A tyrosine on a loop stood out in the binding site, a flat aromatic ring in a stretch of protein rich in charged side chains. It belonged to the target, a CHC2 zinc finger domain-containing protein from Bacillus, which was paired here with a three-helix minibinder of 63 residues. All structures and changes in binding came from computation, not from experiment.

Target sequence: MAVDKGQLEKAREILIQEIPLSKYIRDNRLGNVDNESGKINCPVHDDSSPSFYYDDNLKTCNCFGCSVKGSVVELHYAIKRKTDDRYTQVKAVRDLSLKYKVKLPSLYERSVDAKPKHQLRPSKRRRHSDLNDEVMYKRKIEKLEYQIKFIEDVDIKLKLYKIIDDMWEGKKPPKDVYETLNKRIKNLS

Starting binder: QSARERSAEAAMAIFDFIVDEALERPPTPEDLELLRLIARFQAGYDPEVAEDVRDVYEELAAR

Predicted starting complex, target first:
Amino acid sequence: MAVDKGQLEKAREILIQEIPLSKYIRDNRLGNVDNESGKINCPVHDDSSPSFYYDDNLKTCNCFGCSVKGSVVELHYAIKRKTDDRYTQVKAVRDLSLKYKVKLPSLYERSVDAKPKHQLRPSKRRRHSDLNDEVMYKRKIEKLEYQIKFIEDVDIKLKLYKIIDDMWEGKKPPKDVYETLNKRIKNLS
Amino acid sequence: QSARERSAEAAMAIFDFIVDEALERPPTPEDLELLRLIARFQAGYDPEVAEDVRDVYEELAAR
């Protein structure tokens, strides 16, 4: 299974909208940012005078002294690459999502068969979040049950099905089903 | 599609479910153990995906 480039680009676009460059620069102590745009010392290369420009409205940054340019995602990537030459754009997207609590679409492409022959119309089958938390948990459990069919590790598969079956037999709320799943899995390793 | 490919896809759906919940509340020790199992499974199938799962596990475990 590989990262889907279209989903990665969607995730990048969401992060750009949710994380202003000035906020990112301030949060990571990369310079003093008093305005929505400005010029600071570059956080990626050593410079003797400010060469790094950022603009919250354009959602872009650019360094005139080195090659770094782009969005908050490219800036984070460039900074992390200074100390980790194996750091990837997927890691940058995931790190920003977790740090700023930004929900992302799935980044991983399903196999050929995973594109449901009947629900590849996301707008038709996927209910966007017009529902309460209870309905959201039901959707997540239904997605999980569909995917469990294909788990090769029989021990994990059986644990997940048994938890789900127990919860349905007890008519428990979807949140309780999720919590019970997590508790029971720890004893199967 | 092979059974292994379907299992890898299902494991990542479970991963996505755990990550989504972790945005709102701390993951349980059970969530963290499931992430470890998913990373171990993916290491036998796609090492790059396994590394991504381990990175998420380490980030969440450090909180």

That tyrosine, Tyr108, lay against the binder's Met12, Phe15 and Val49. The binder's first helix also reached along the target to Lys140, Leu144 and Gln147, while its third helix faced Lys91, Arg94 and Leu98. Each variant was compared with the parent sequence, meaning the best design up to that point.

Asp16Gly + Phe17Val + Glu59Asp was predicted to weaken binding and was set aside. In the parent, Asp16 hydrogen-bonded to the target's Ser106, Phe17 leaned on Lys140, and Glu59 touched Leu98 near the like-charged Asp95. The variant could not be placed reliably, so its contacts were unknown. Every replacement shortened a side chain, and glycine may also have loosened the helix.

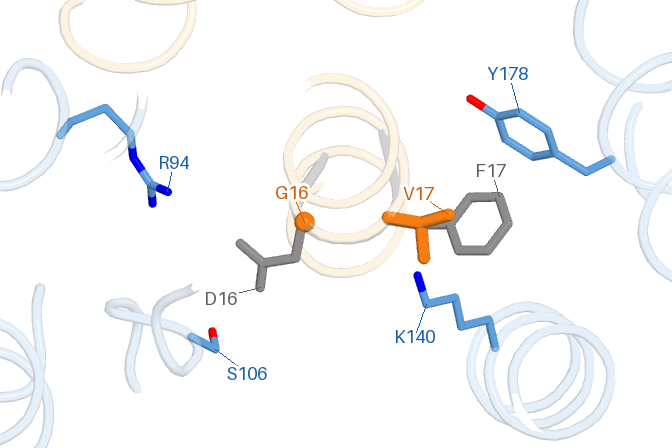
Phe17Val and Asp16Gly laid onto the parent's pose near Arg94, Ser106 and Lys140, with old side chains gray, new ones orange and target residues blue. Dashes in these pictures mark polar contacts in a single prediction; the description keeps to bonds found in a majority of the models.

In the model, Arg6Ile + Met12Trp + Glu51Tyr rendered the binder far less sticky, and no dependable pose emerged. Arg6 had rested on the target's Phe150, Met12 on Met1 and Tyr108, and Glu51 had formed a salt bridge with Lys91. Tyrosine could not supply that charge, and a rigid tryptophan may have fitted poorly where methionine could bend.

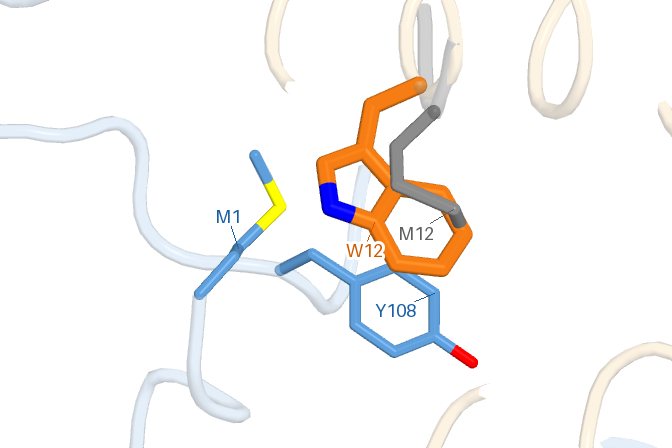
Met12Trp laid onto the parent's pose beside the target's Met1 and Tyr108.

With Ile14Val built in, the target was expected to find the binder an essentially unchanged partner, and the parent was retained. Valine met the target's Leu144 just as isoleucine had, and the binder's Val56 picked up Leu98. In this pose the extra carbon of isoleucine seemed dispensable.

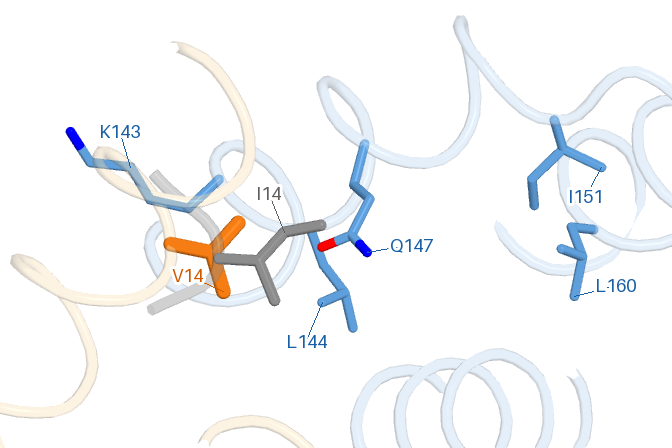
Ile14Val near the target's Lys143, Leu144 and Gln147.

The prediction for Thr28Gln was that binding stayed about the same, so it was not adopted. Neither side chain at this loop position held on to the target. A shift in pose ended the close approach of the binder's Glu59 to Asp95, but separating those negative charges brought no evident gain.

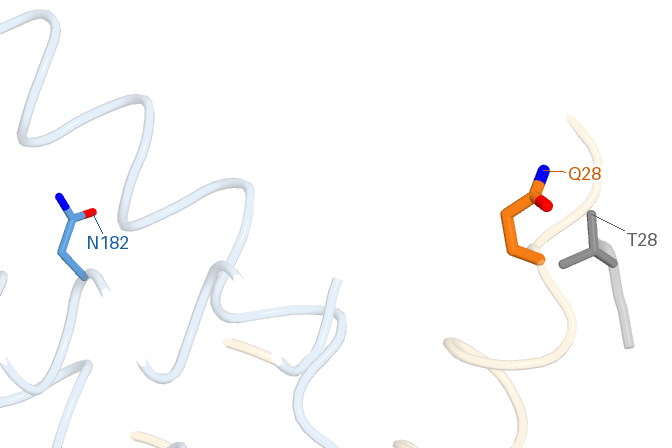
Thr28Gln with the target's Asn182.

Leu34Met left the modelled binder no more or less sticky, and the parent stood. Leucine, on the second helix, had made no lasting contact, whereas methionine reached the target's Leu158 in a shifted pose. A new hydrophobic contact was not by itself enough.

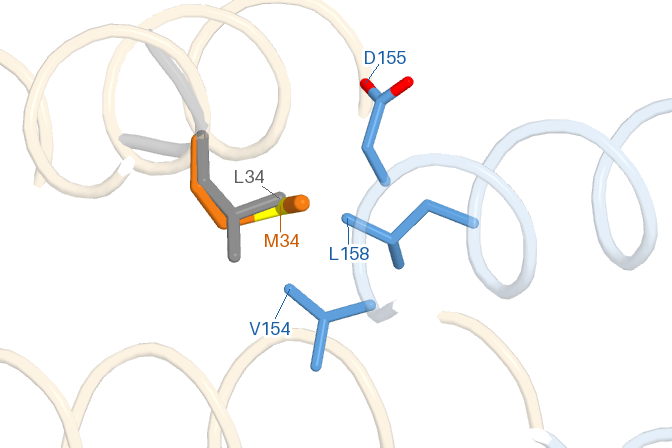
Leu34Met near the target's Val154, Asp155 and Leu158, with the old binder laid onto the new pose.

Given Asp16Thr + Asp52Phe, the binder became a far looser partner by prediction, and the pair was dropped. Asp16 had been hydrogen-bonded to the target's Ser106, while Asp52 only grazed Val90 and Tyr108. No trustworthy pose was found. Both poorly placed variants with a replacement at position 16 hinted that its aspartate mattered, though here the phenyl ring could equally have caused crowding.

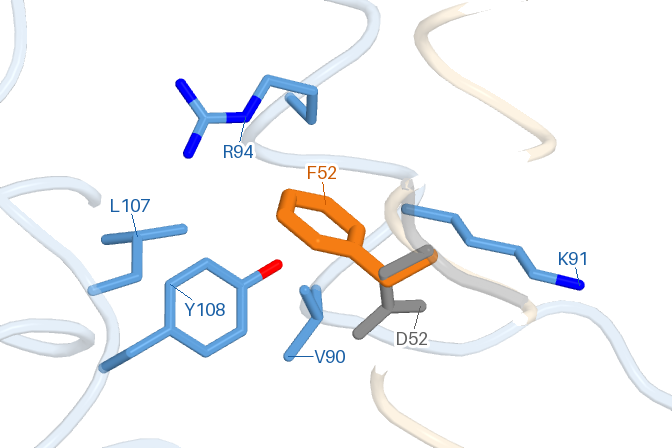
Asp52Phe laid onto the parent's pose among the target's Val90, Lys91, Arg94 and Tyr108.

Glu30Val + Glu51Leu was computed to weaken binding and went no further. Val30 found the target's Met167, where glutamate had had no steady partner, and the shifted pose brought the binder's Ile14 to Ile148 and Phe41 to Ile156. Leu51, however, gave up the salt bridge to Lys91 and touched nothing consistently. The added hydrophobic contacts apparently did not repay what the exchange had cost.

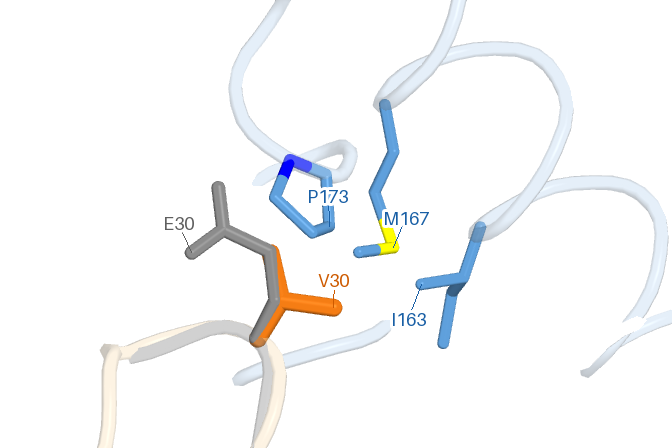
Glu30Val near the target's Ile163, Met167 and Pro173, with the old binder laid onto the new pose.

Ala13Leu + Asp46Ser + Glu51Asp made the modelled binder stickier and became the parent sequence. Ala13 had lain on the target's Gln147, but Leu13 lay on Asp166. Ser46 hydrogen-bonded to the backbone of Met1, which aspartate had only brushed, while Asp51 lost the bridge to Lys91. The binder also moved, setting Ile14 and Leu34 against the target's Leu181. This new seating may have underlain the gain, but no single replacement could be credited.

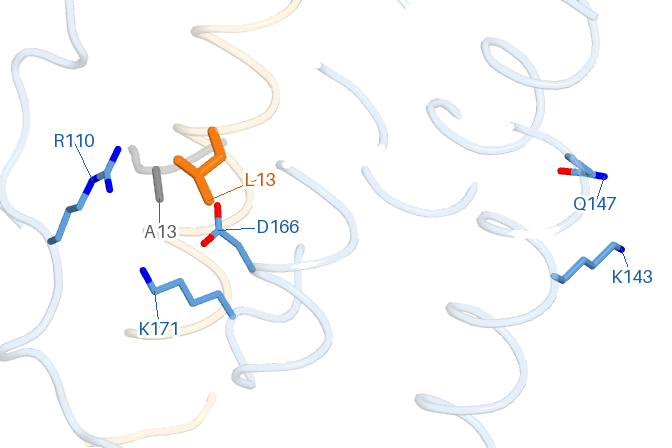
Ala13Leu with the target's Gln147, Asp166 and Lys171.

With Ala3Pro + Glu59Gln added, the target was predicted to find the binder a tighter partner, and both were carried forward. Position 3 stayed clear of the target as either residue. Glu59 had rested on Leu98, whereas Gln59 hydrogen-bonded to Asp95. A neutral amide can donate a hydrogen bond to a carboxylate that would repel glutamate, although proline, often well tolerated at the start of a helix, may have contributed too.

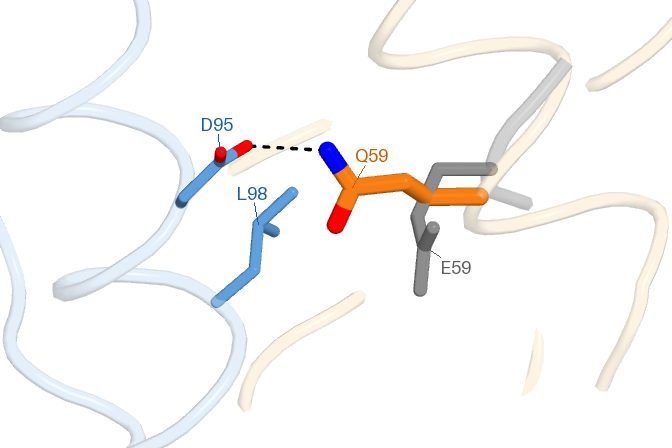
Glu59Gln beside the target's Asp95 and Leu98.

Glu9Lys + Ser46Leu was expected to weaken binding greatly and was discarded. Glu9 had touched the target's Met1 and Arg110 and hydrogen-bonded to the backbone of Ser111; lysine kept only Met1. Leu46 pressed on Met1 in place of serine's hydrogen bond, and in the shifted pose the binder's Tyr45 and Val49 lost that residue. A positive charge near Arg110 and extra bulk at Met1 were both plausible causes.

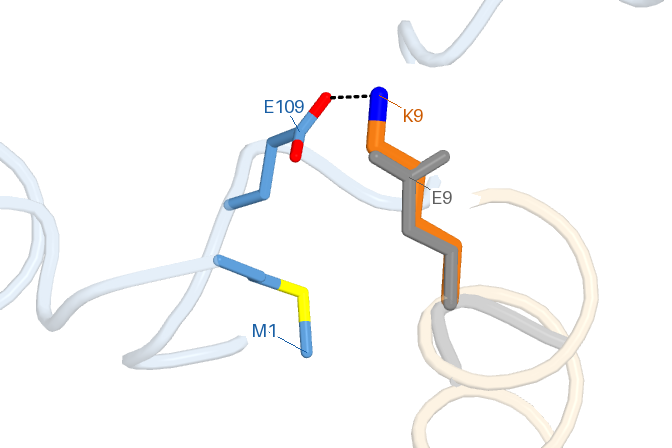
Glu9Lys near the target's Met1 and Glu109, with the old binder laid onto the new pose.

Leu23Tyr rendered the binder much less sticky in the model and was rejected. Leucine had sat among the target's Leu98, Lys101 and Lys103. Tyrosine kept the lysines, added Val102, and hydrogen-bonded to Ser97 and the Val102 backbone, but it lost Leu98, which the binder's Gln59 now touched. The hydrogen bonds apparently could not replace the fit of a branched aliphatic side chain.

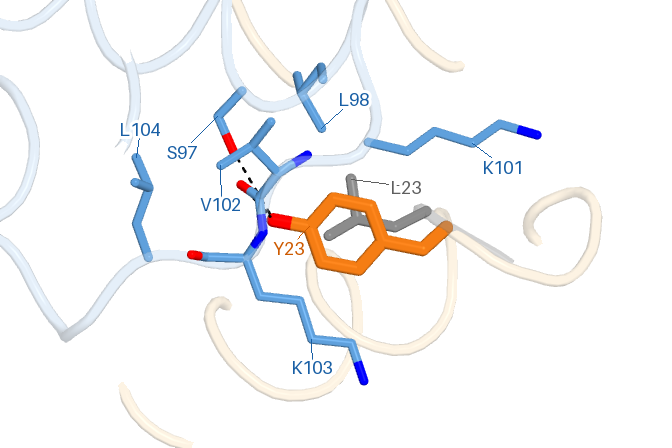
Leu23Tyr among the target's Ser97, Leu98, Lys101, Val102 and Lys103.

Carrying Leu23Pro, the binder was computed to be a far looser partner, so leucine stayed. Proline retained only the target's Lys101. The pose moved, and although the binder's Asp16 gained a salt bridge to Arg94, Glu9 lost Arg110, Asp20 lost Lys103 and Tyr45 lost Met1. Proline probably strained the helix, but it also shared with tyrosine the loss of Leu98, which suggested that this contact was important.

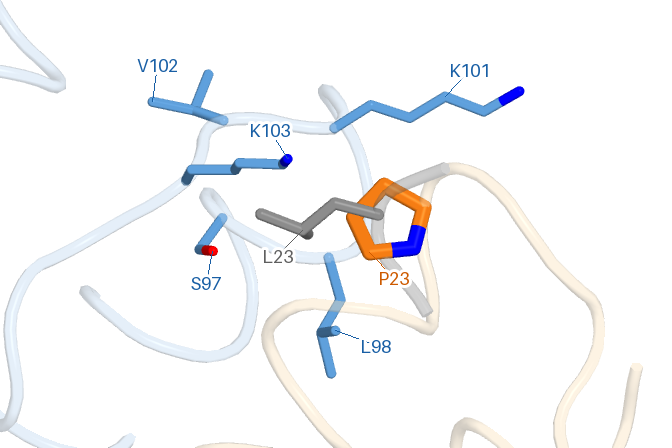
Leu23Pro near the target's Leu98, Lys101 and Lys103.

Ser7Ala was predicted to strengthen binding and gave the next parent sequence. Serine had hydrogen-bonded to the backbone of the target's Lys172 and touched Pro174, while alanine merely skimmed that loop. Its neighbors gained instead: Arg6 settled on Lys171, and Glu9 formed a salt bridge with Lys171 and a backbone hydrogen bond with Arg110. Removing the hydroxyl may have let the helix seat better, and alanine also favors helical structure more than serine does.

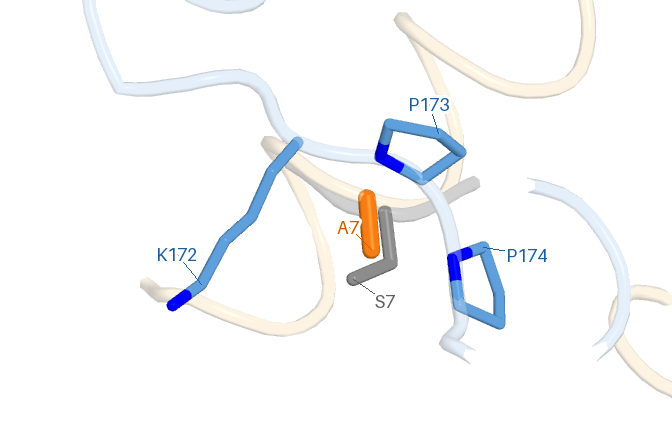
Ser7Ala beside the target's Lys172, Pro173 and Pro174.

By calculation, Ala10Gly + Ser46Asp made the binder less sticky, and neither was kept. Ala10 had nestled against the target's Lys171, Lys172 and Pro173, a loop that glycine hardly reached. Asp46 forfeited the hydrogen bond to Met1. Elsewhere the binder's Arg6 lost Lys171, Glu9 its backbone bond to Arg110, and Leu13 its hold on Lys162. Either the missing methyl group or the missing hydroxyl could have been responsible.

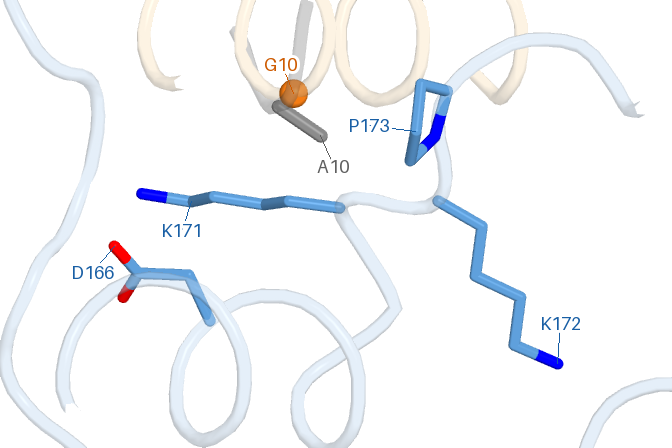
Ala10Gly with the target's Lys171, Lys172 and Pro173.

With Ala11Ser + Leu13Ala + Pro27Ala, the target was expected to find the binder a looser partner, and the parent remained. Leu13 had spanned the target's Lys162, Ile163 and Asp166, but alanine only grazed Leu144. Position 11 lost a faint touch on Pro174, and position 27 had no contact either way. As the pose shifted, the binder's Arg6 left Gly170 and Lys171. The loss of leucine's bulk was the likeliest explanation, though it was not isolated.

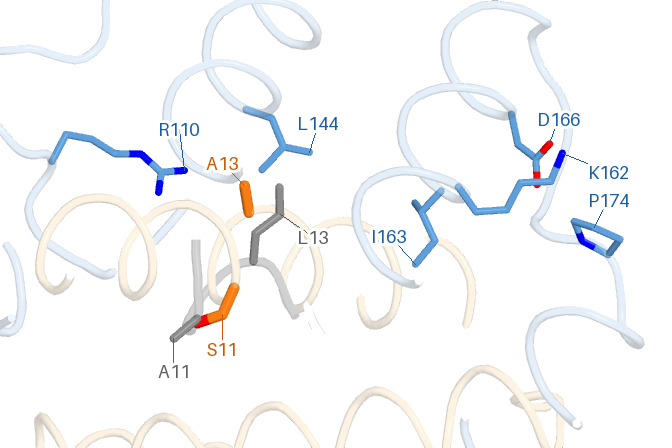
Leu13Ala and Ala11Ser near the target's Lys162, Ile163, Asp166 and Pro174.

The prediction for Ala11Met + Glu21Gly + Gln59Asn was a large weakening, and it was set aside. Met11 found no partner where alanine had brushed Pro174, and Gly21 surrendered the target's Ile156. Asn59 lay on Leu98, which glutamine by now scarcely touched. The binder shifted, breaking the bonds from Arg6 to Gly170 and from Glu9 to Arg110 and Lys171. A glycine-softened helix might have accounted for such distant losses.

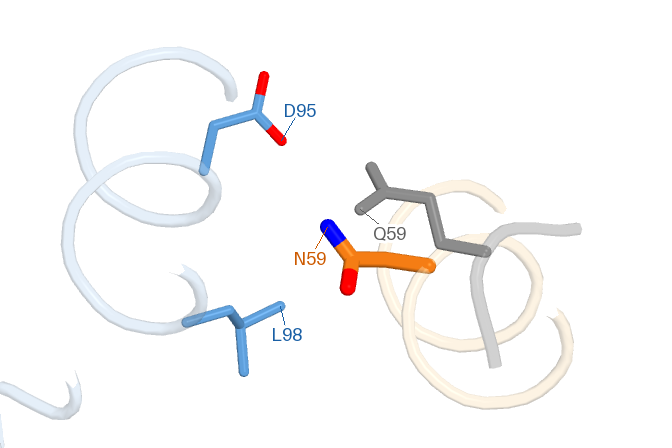
Gln59Asn beside the target's Asp95 and Leu98.

Arg6Val + Ala10Phe + Gln59His left the modelled binder less sticky and was not adopted. Phe10 kept alanine's contacts and spread onto the target's Ile163, Asp166 and Met167, while His59 leaned on Leu98. Val6 still touched Lys171 but lacked arginine's hydrogen bond to the Gly170 backbone. The binder's Glu9 lost its bonds to Arg110 and Lys171, and Leu13 lost Lys162. Broader packing seemed not to compensate for these losses.

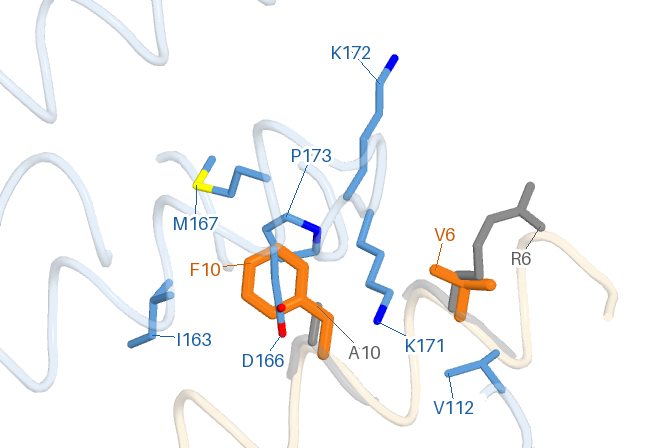
Ala10Phe and Arg6Val among the target's Ile163, Asp166, Met167, Lys171 and Pro173.

With Glu24Asp in place, the binder was predicted to be a looser partner, so glutamate was retained. Neither residue made steady contact with the target, yet the variant adopted a different pose. The contacts did not explain this result.

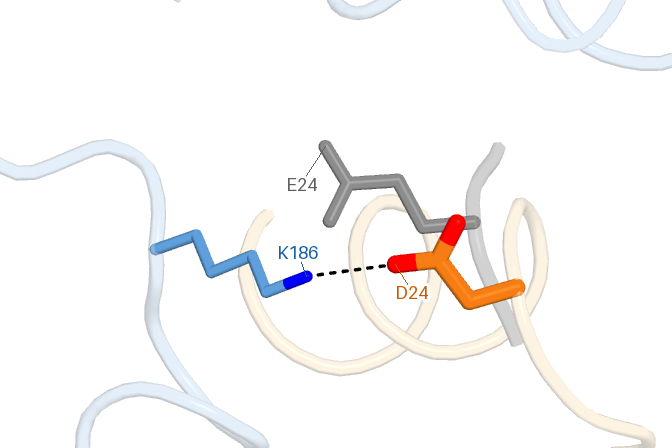
Glu24Asp with the target's Lys186.

The best design overall carried Ala3Pro + Ser7Ala + Ala13Leu + Asp46Ser + Glu51Asp + Glu59Gln. It was predicted to bind far better than the starting binder, through a confidently modelled interface.

Final binder: QSPRERAAEAAMLIFDFIVDEALERPPTPEDLELLRLIARFQAGYSPEVADDVRDVYEQLAAR

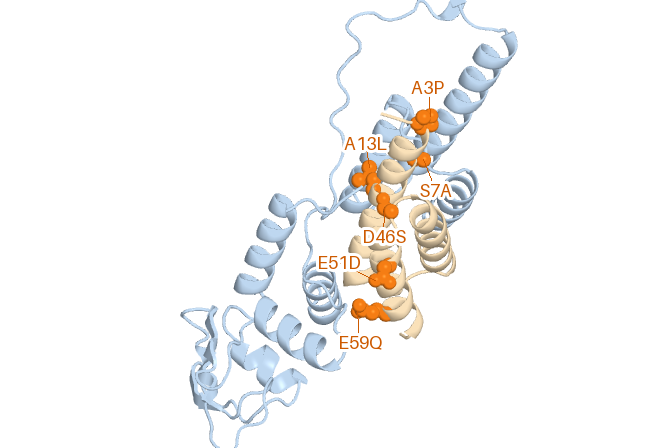
The whole final complex, with the target pale blue, the binder pale orange and the side chains that differ from the start as orange spheres.

The predictions favored a first helix that carried most of the interface. Its clearest preferences, from single replacements, were leucine at position 23 against the target's Leu98 and alanine over serine at position 7 beside the Lys172 loop. Combined replacements suggested keeping Arg6 for the Gly170 backbone, Glu9 for Arg110, Ser111 and Lys171, a small Ala10 against Pro173, a bulkier Leu13 against Ile163, and Asp16 for Ser106. Met12 covered the target's Met1 and Tyr108, while Phe17 lay on Ile156, Leu160 and Ile163.

The rest of the favored design supplied support, much of it untested in this pose. On the second helix, Leu34, Leu37 and Ile38 offered hydrophobic surface to the target's Val177, flanked by salt bridges from Asp31 to Arg184 and from Arg40 to Asp176. A small hydroxyl at position 46 suited the backbone of Met1, and a neutral amide at 59 appeared to suit the neighborhood of Asp95. Acidic side chains at 51 and 55 paired with Lys91, Asp51 having gained that bridge by the final model.

The predictions disfavored tyrosine or proline at position 23 and aspartate at 24. With less certainty, they also disfavored glycine within the first helix, a positive charge at position 9, and large hydrophobic groups added at the expense of established polar contacts.